Researcher: The target is a stress-response A/B barrel domain-containing protein from Bacillota: MKHLIIVKFKENVWARESEASREMLADIREIFDRTQQIEGVHTVNIYENVTPRPNRHDLMIEMEMDPEALPVYDASAAHQEWKAKYGDAIQSKTIFDYE

The starting binder is an antibody Fv: VH: QVQLVQSGAEVKKPGSSVKVSCKASGGTFKEYTISWVRQAPGQGLEWMGWILLGYGGTNYAQKFQGRVIITADESSNTAYMELNSLKSEDTAVYYCAKFARVKNEYSGRSSLVGLGIWGQGTMVTVSS VL: DIVLTQTPLSLPVSLGDQASISCRSSQSYVDSAGDIQVHWYLQKPGQSPKLLIYKVSNRLSGVPDRFSGSGSGTDFTLKISRVEAEDLGVYFCSQRDKKFRRTFGAGTKLELK

Folding the sequences together gives this model.
């Protein structure tokens, strides 16, 4: 299963070229890299939106996992840290799961 | 390099409980899974359960559900296994263990595979 | 739970012999990455178990190349091409299921004739 987390940050939080956003992305990568310590989480990739046009989100986090790993990930410290650090900074989040 | 050091041997009476500790040193303690495996004298290995460190999510083998409690203390890097309502059949060496992490040379991705790092074992003897 | 049946339970050998240990699973399991979560351990006398082979056929770093694993479906095999004294002990197979629970085979004792 691919578990996709597609996020748009609130106004003035994300600017792809800014040093602050580069540091924020590095922190997000570190958090999600730790999810690979969860049995059944196979790969984690993060993609940035490159087209500065309307109706785009900022990041897509792609996790490949066994379906049974999703509740373990939901309960993980990495997931809780993601929510605690960035939950309030997110304007929109879409989850998309596919095979 | 991660090392797992367990508490010392214990002698217990039937009906009592035992709590074995497993202290992790080295590496990053967050997001570890610590498994507990026991071995009765002259017998095979029996997986009891695991705990995901940091958040404390647990998974128990069906045989031990309701009798085993696996916990952790992140501040001391220590996992615990408590087994209740002890019987003579619970006489065993109790191991804690951590997954091995291996890296695929072609993709650069890592995965958890088996129990690669083991504690020294804790003998628990249950006798009347 | 998955039941693993190892044969033989005792395998007497001379040093330099080839050894072959079978592990049969009550059900097959392949994870979403296409991997079979069957592993092999060696427990030497008075020691903790040691992981040798992961995901059927992959040697853990530091494991000699005289060890090889194979299999598919429900049938798995560990081979030692030339047994050395340090290889003596009890070999266990294990399998993880989709709920991240695991079981072990009963063990195969590799011992001198």
């Amino acid at each position: 299963m691919k578990h996709l987390i597609i996020v748009k940050f609130k106004e003035n939080v994300w600017a792809r070229e800014s040093e602050a956003s580069r540091e924020m992305l590095a922190d997000i990568r570190e958090i999600f890299d730790r999810t690979q310590q969860i049995e059944g989480v196979h790969t984690v990739n993060i993609y940035e939106n490159v087209t500065p046009r309307p109706n785009r989100h900022d990041l897509m986090i792609e996790m490949e996992m066994d379906p049974e790993a999703l509740p373990v990930y939901d309960a993980s410290a990495a997931h809780q840290e993601w929510k605690a650090k960035y939950g309030d900074a997110i304007q929109s989040k879409t989850i998309f799961d596919y095979e | 390099q991660v090392q797992l050091v367990q508490s010392g041997a214990e002698v217990k009476k039937p009906g009592s409980s035992v709590k074995v500790s497993c202290k992790a040193s080295g590496g990053t303690f967050k997001e570890y899974t610590i498994s507990w495996v026991r071995q009765a004298p002259g017998q095979g290995l029996e997986w009891m359960g695991w705990i995901l460190l940091g958040y404390g999510g647990t998974n128990y083998a069906q045989k031990f559900q309701g009798r085993v409690i696996i916990t952790a203390d992140e501040s001391s890097n220590t996992a615990y296994m408590e087994l209740n309502s002890l019987k003579s059949e619970d006489t065993a060496v109790y191991y804690c263990a951590k997954f091995a992490r291996v890296k695929n040379e072609y993709s650069g991705r890592s995965s958890l595979v088996g129990l690669g790092i083991w504690g020294q074992g804790t003998m628990v003897t249950v006798s009347s | 739970d998955i039941v693993l049946t190892q044969t033989p339970l005792s395998l007497p050998v001379s040093l330099g012999d080839q050894a072959s240990i079978s592990c049969r699973s009550s059900q097959s399991y392949v994870d979403s990455a296409g991997d079979i979560q069957v592993h092999w351990y060696l427990q030497k006398p008075g020691q903790s178990p040691k992981l040798l082979i992961y995901k059927v056929s992959n040697r853990l770093s530091g494991v000699p190349d005289r060890f090889s694993g194979s299999g598919s479906g429900t049938d798995f095999t560990l081979k030692i091409s030339r047994v050395e004294a340090e290889d003596l002990g009890v070999y266990f197979c294990s399998q993880r299921d989709k709920k991240f629970r695991r079981t072990f085979g009963a063990g195969t004792k590799l011992e001198l004739k």

Where do they meet?

Modeller: The site takes in a helix and loop from Arg34 to Val41, the strand residues His42 and Thr43, and a stretch from about Glu64 to Ala78. The heavy chain mainly faces Arg34 to Glu39 and Val72 to Ala78, while the light chain faces His42 and the acidic Glu39, Asp66 and Glu68. Antibody residues carry H: or L: and are numbered sequentially along each chain; target residues have no prefix. Every structure and outcome here is a model's prediction, untested by experiment.

Researcher: Is the mutant with H:Y55W and L:D31S likely to gain or lose affinity?

Modeller: Likely to lose a great deal. In the starting design, H:Tyr55 in CDR-H2 rests against Ala75, Ser76 and Gln80, and L:Asp31 in CDR-L1 lies near the similarly charged Asp66. The mutant has no reliable pose. Tryptophan may be too bulky, but either replacement could be responsible.

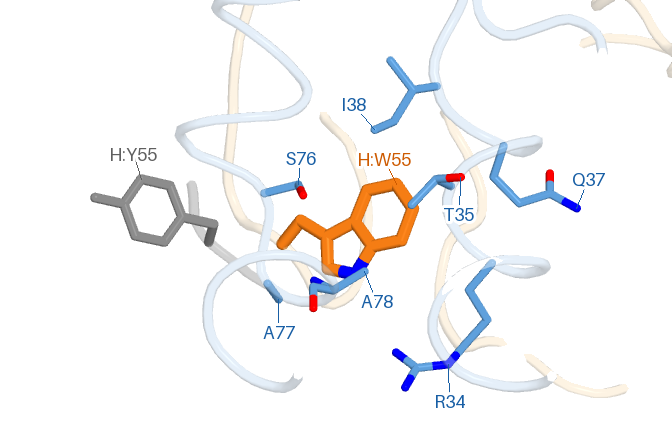
H:Y55W near Arg34, Gln37 and Ser76 to Ala78, with the old side chain gray, the new one orange and target residues blue. Only one of the repeated predictions is pictured each time, with dashes for its possible hydrogen bonds; a bond that most other predictions lack is treated as absent in the text.

Researcher: Should I expect L:R96Y to boost binding?

Modeller: No, expect a steep decline. L:Arg96 in CDR-L3 forms salt bridges with Glu39 and Asp66, and with tyrosine the model cannot place the antibody confidently. A neutral ring presumably cannot stand in for a positive charge between these carboxylates.

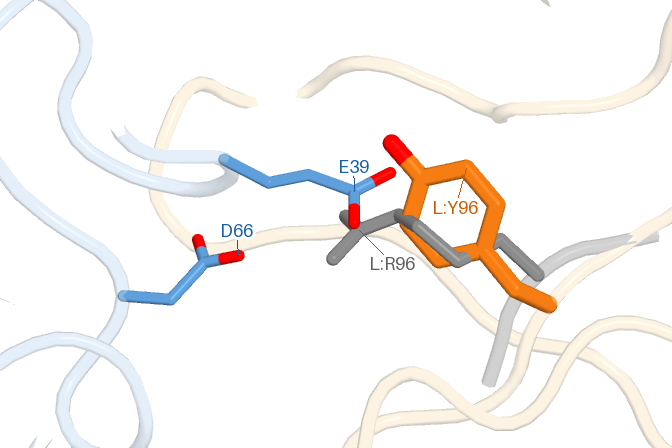
L:R96Y with Glu39 and Asp66, the mutant laid onto the earlier pose.

Researcher: Does H:Y55G represent an improvement?

Modeller: Yes, a predicted improvement, and it becomes the current lead. Glycine gives up the ring's packing and only grazes Ala75, while H:Arg101 gains a hydrogen bond to Gln36. Removing bulk may let the heavy-chain loops settle better against the target.

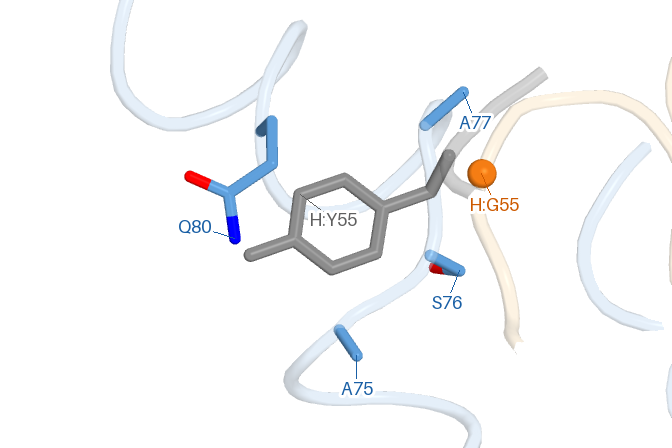
H:Y55G beside Ala75, Ser76, Ala77 and Gln80.

Researcher: What happens to affinity when L:D31A and L:F100Q are introduced?

Modeller: Predicted affinity falls sharply. L:Phe100 in CDR-L3 lies across Glu39, Gly40, Glu68 and Ala69, and no dependable pose emerges for the mutant. Swapping that broad ring for a flexible amide is a plausible cause, though the loss of L:Asp31 may contribute.

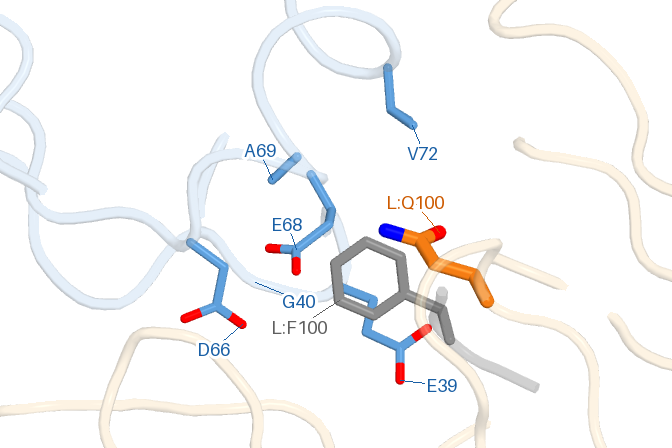
L:F100Q among Glu39, Gly40, Asp66, Glu68, Ala69 and Val72.

Researcher: What does L:R102G do to binding?

Modeller: It greatly weakens predicted binding. L:Arg102, also in CDR-L3, forms a salt bridge with Glu39, and with glycine the docking becomes uncertain. Glu39 seems to need this arginine as well as L:Arg96, although glycine could also loosen the loop.

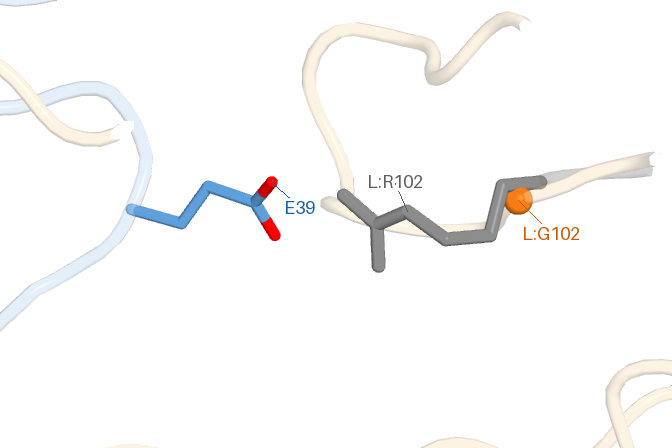
L:R102G with Glu39, the mutant laid onto the earlier pose.

Researcher: Is H:E31D likely to gain or lose affinity?

Modeller: Likely neither, so the current lead stays. There, H:Glu31 in CDR-H1 packs against Arg34 and Gln37. The shorter aspartate makes a salt bridge with Arg34 and a hydrogen bond to the Ala78 backbone, and H:Leu52 picks up Ser76. These contacts look favorable but bring no clear net benefit.

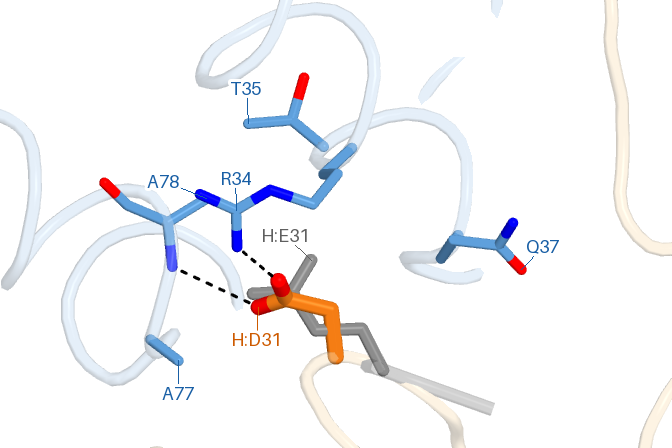
H:E31D near Arg34, Gln37, Ala77 and Ala78.

Researcher: Should I expect a boost from H:E31D together with H:R101Q?

Modeller: Yes, a boost is likely, and both replacements enter the current lead. H:Asp31 again engages Arg34 and the Ala78 backbone. In CDR-H3, H:Arg101 bonds to and packs against Gln36, whereas glutamine hydrogen-bonds to Gln37. A compact amide may suit these glutamines better than a long cation does. Since H:E31D alone makes little difference, the gain seems to need H:R101Q, by itself or in partnership.

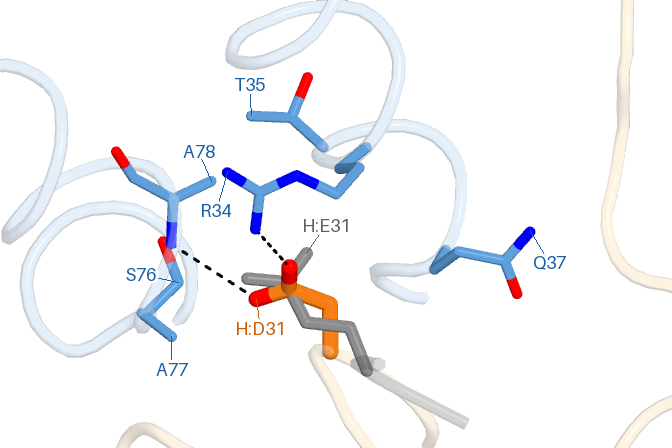
H:E31D in the double mutant, with Arg34, Gln37 and Ser76 to Ala78.

Researcher: Does L:F100V improve on that?

Modeller: No, it is a large predicted regression. Valine keeps contact with Glu39 but no longer reaches Gly40, Glu68 or Ala69, and L:Ser32 loses its hydrogen bond to His42. New heavy-chain contacts, including a salt bridge from H:Lys30 to Glu81, do not make up for it. Being hydrophobic is apparently not enough here; the ring's breadth seems to matter.

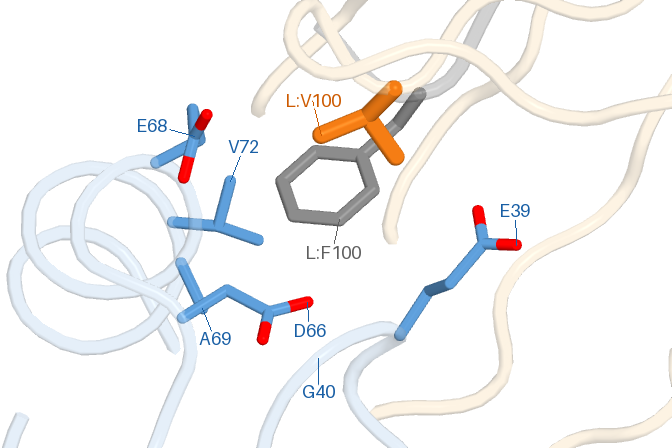
L:F100V among Glu39, Gly40, Asp66, Glu68, Ala69 and Val72.

Researcher: What happens if H:D31E and H:G55Y restore those starting residues?

Modeller: Modelled affinity falls a long way. Glutamate keeps the Arg34 salt bridge but lacks the bond to the Ala78 backbone. Tyrosine presses on Ala77, where glycine only brushes Ala75 to Ala77. This fits the earlier benefit of removing the ring, though the two effects cannot be separated here.

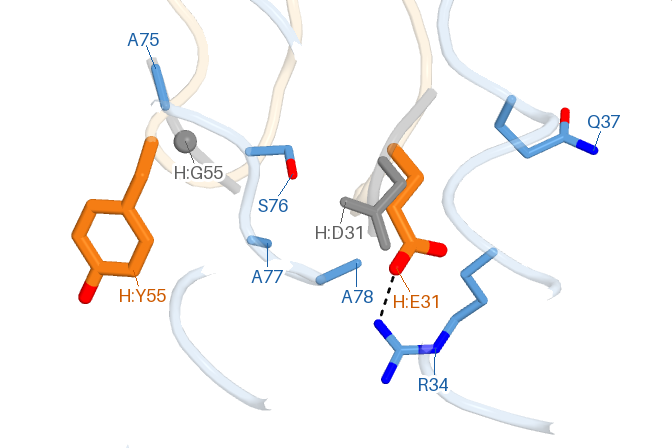
H:D31E and H:G55Y with Arg34, Gln37 and Ala75 to Ala78.

Researcher: What does H:D31I do to binding?

Modeller: It is predicted to weaken binding severely, and no convincing pose remains. Isoleucine can neither pair with Arg34 nor hydrogen-bond to the Ala78 backbone as aspartate does, so this position probably needs a polar group.

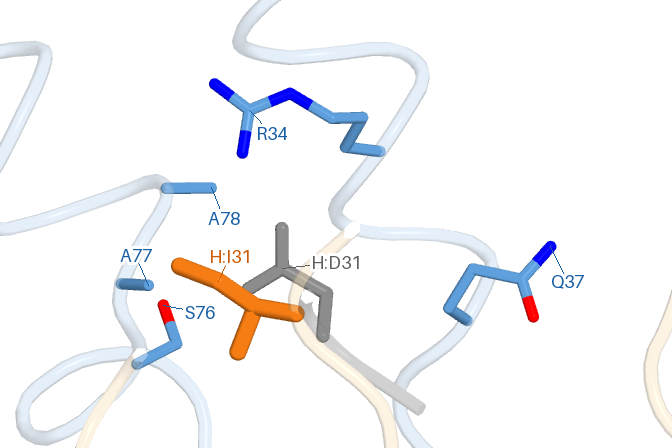
H:D31I with Arg34, Gln37 and Ser76 to Ala78, the mutant laid onto the earlier pose.

Researcher: Is H:L112N likely to gain or lose affinity?

Modeller: Affinity probably holds, and the current lead keeps leucine. H:Leu112 in CDR-H3 packs against Glu39, and so does the similarly sized asparagine. Elsewhere, H:Lys30 pairs with Glu81 and H:Asp31 bonds to the Ala77 backbone. The contact at H:112 does not appear to depend on hydrophobicity.

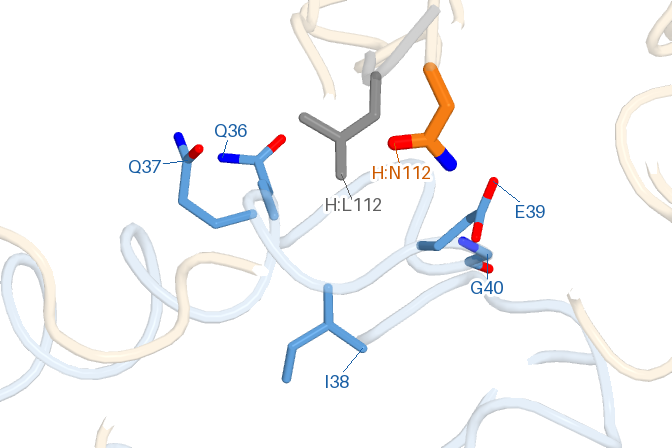
H:L112N beside the stretch from Gln36 to Gly40.

Researcher: Should I expect H:D31Y with H:L112F to boost binding?

Modeller: No, expect a decline. H:Tyr31 hydrogen-bonds to Arg34 and packs on it and Gln37, but the salt bridge and the Ala78 bond are gone. H:Phe112 spreads over Gln37, Ile38 and Glu39, while H:Phe99 and L:Arg96 stop packing on Glu39 and H:Leu52 leaves Ser76. Lost charge, crowding or both could outweigh new backbone bonds to Ala77 and Gln36.

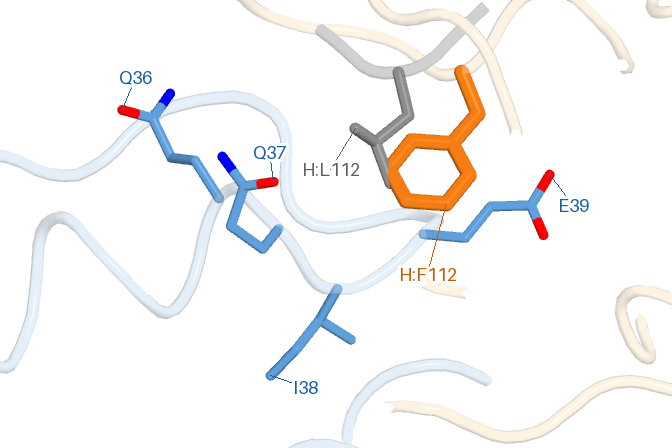
H:L112F beside Gln36, Gln37, Ile38 and Glu39.

Researcher: Is H:L112F with L:S32D an improvement?

Modeller: No, a predicted regression. L:Ser32 in CDR-L1 hydrogen-bonds to His42, Asp66 and the backbone of Met65 and Asp66. Aspartate forfeits that network and brings negative charge near Asp66 and Glu68. That is a plausible cause, but H:Phe112 again spreads over Gln37 to Glu39 as H:Phe99 loses contact, so it may share the blame.

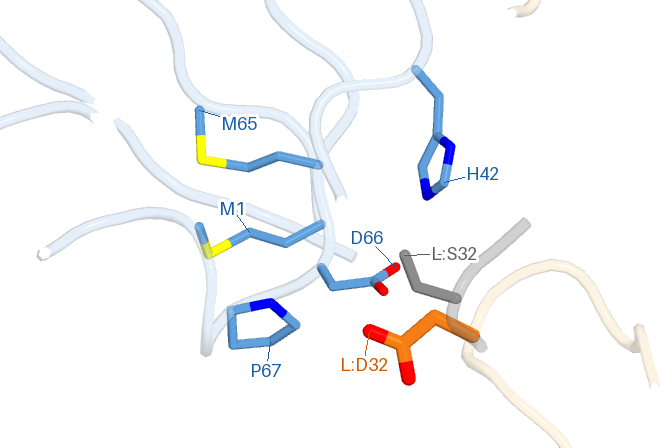
L:S32D with Met1, His42, Met65, Asp66 and Pro67.

Researcher: What happens to affinity with L:D31Y and L:A33Y?

Modeller: Predicted affinity falls. L:Tyr31 finds no lasting contact, and L:Tyr33 trades alanine's packing on His42 for packing and a hydrogen bond with Glu64. Between them, L:Ser32 loses its bonds to His42 and the Met65 backbone. The rings may shift the serine out of place, and new heavy-chain bonds to Gln36 and Ala77 do not compensate.

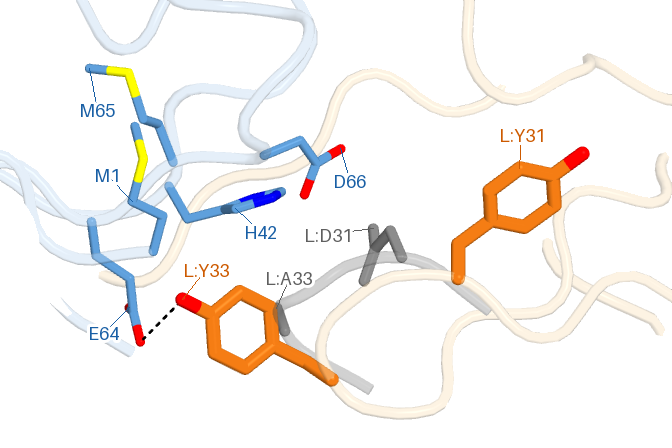
L:A33Y and L:D31Y with Met1, His42, Glu64, Met65 and Asp66.

Researcher: What does H:G57P do to binding?

Modeller: It strengthens predicted binding and joins the current lead. H:Gly57 in CDR-H2 has no consistent contact, whereas proline packs against Val72 and Ala75. The backbone of H:Gly108 also gains a hydrogen bond to Gln36. Proline's compact nonpolar ring suits that helix face and may stiffen the loop too.

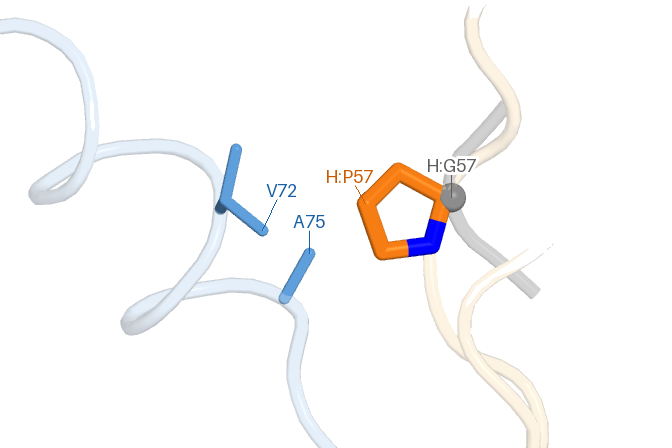
H:G57P beside Val72 and Ala75.

Researcher: Is L:D31K likely to gain or lose affinity?

Modeller: Likely to lose it. Lysine removes the like-charge pairing with Asp66 but makes no steady contact itself. L:Ser32 again loses its bonds to His42 and the Met65 backbone, and H:Pro57 comes off Val72. Every mutant that replaces L:Asp31 fares worse, though only this one isolates it. The aspartate may help shape the loop that presents the serine.

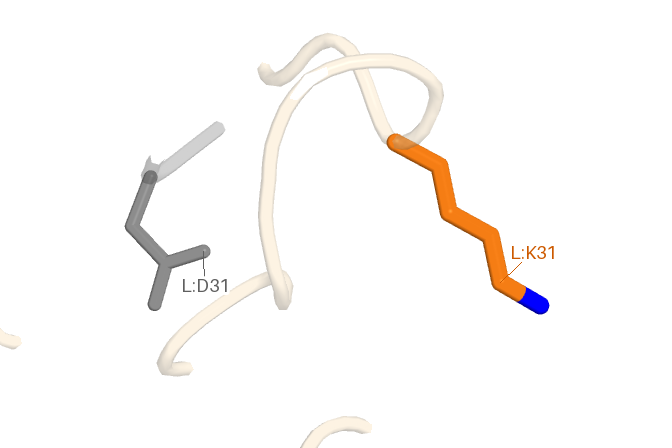
L:D31K, the old binder laid onto the new pose, with no target residue close enough to draw.

Researcher: Should I expect a boost from H:R109N with H:L112Y?

Modeller: No, expect essentially no change, so neither is kept. H:Arg109 in CDR-H3 packs on His42 and Thr43 and pairs with Glu64; asparagine instead touches Gln36 and Thr43 and bonds to the Val44 backbone. H:Tyr112 covers Gln36 and Gln37, where leucine covers Gln37 to Glu39. H:Gly108 and H:Ser110 lose backbone bonds while H:Asp31 gains some, so the exchanges may cancel.

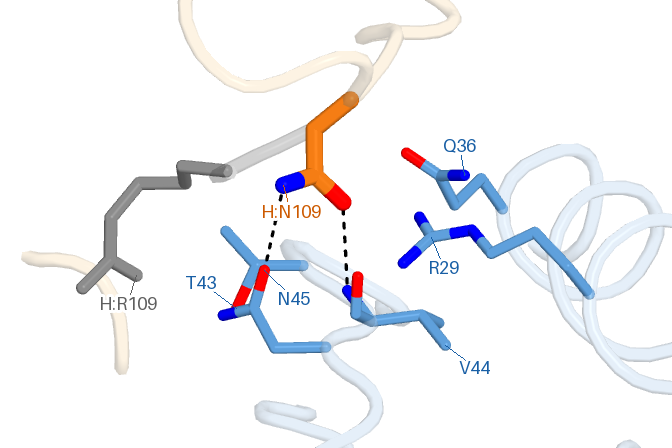
H:R109N with Arg29, Gln36 and Thr43 to Asn45, the old binder laid onto the new pose.

Researcher: Does H:F99P represent an improvement?

Modeller: No; predicted binding is neither better nor worse, and phenylalanine stays. H:Phe99 in CDR-H3 packs on Glu39, which proline scarcely reaches. L:Arg96 also loses its packing there and H:Gly108 its bond to Gln36, while H:Asp31 gains contact with Ala78. This ring seems much more dispensable than L:Phe100.

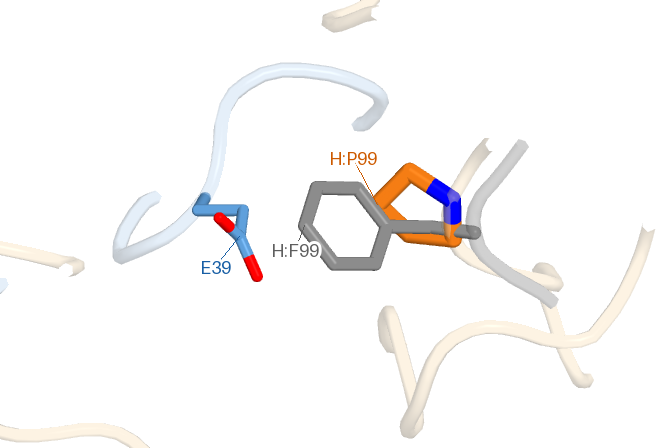
H:F99P beside Glu39.

Researcher: Which design comes out best overall?

Modeller: The one carrying H:E31D, H:Y55G, H:G57P and H:R101Q, with the light chain unchanged. Its modelled interface is confident, and it is predicted to bind far better than the starting design: VH: QVQLVQSGAEVKKPGSSVKVSCKASGGTFKDYTISWVRQAPGQGLEWMGWILLGGGPTNYAQKFQGRVIITADESSNTAYMELNSLKSEDTAVYYCAKFAQVKNEYSGRSSLVGLGIWGQGTMVTVSS VL: DIVLTQTPLSLPVSLGDQASISCRSSQSYVDSAGDIQVHWYLQKPGQSPKLLIYKVSNRLSGVPDRFSGSGSGTDFTLKISRVEAEDLGVYFCSQRDKKFRRTFGAGTKLELK

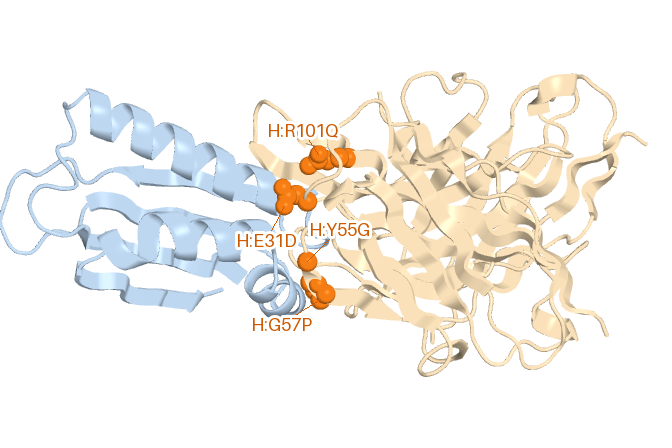
The final complex, with the target pale blue, the binder pale orange and side chains that differ from the start as orange spheres.

Researcher: What does this target want from a binder?

Modeller: The predictions favor arginines at L:96 and L:102 to meet the acidic patch of Glu39 and Asp66, and a broad aromatic ring at L:100 over Gly40, Glu68 and Ala69. They favor a small hydrogen-bonding serine at L:32 for His42, Met65 and Asp66, with L:Asp31 kept beside it despite its charge.

On the heavy chain, they favor an acid at H:31 facing Arg34, best as aspartate in combination with glutamine at H:101 for Gln36 and Gln37. The helix around Val72 and Ala75 is best met by glycine at H:55 and proline at H:57. H:99 and H:112 tolerate some change, as does H:109 in the pairing examined.

They argue against removing either CDR-L3 arginine, shrinking L:Phe100, or putting a large ring at H:55 or a nonpolar residue at H:31. Added bulk or negative charge around L:Ser32 also looks unfavorable, though that evidence comes from paired replacements.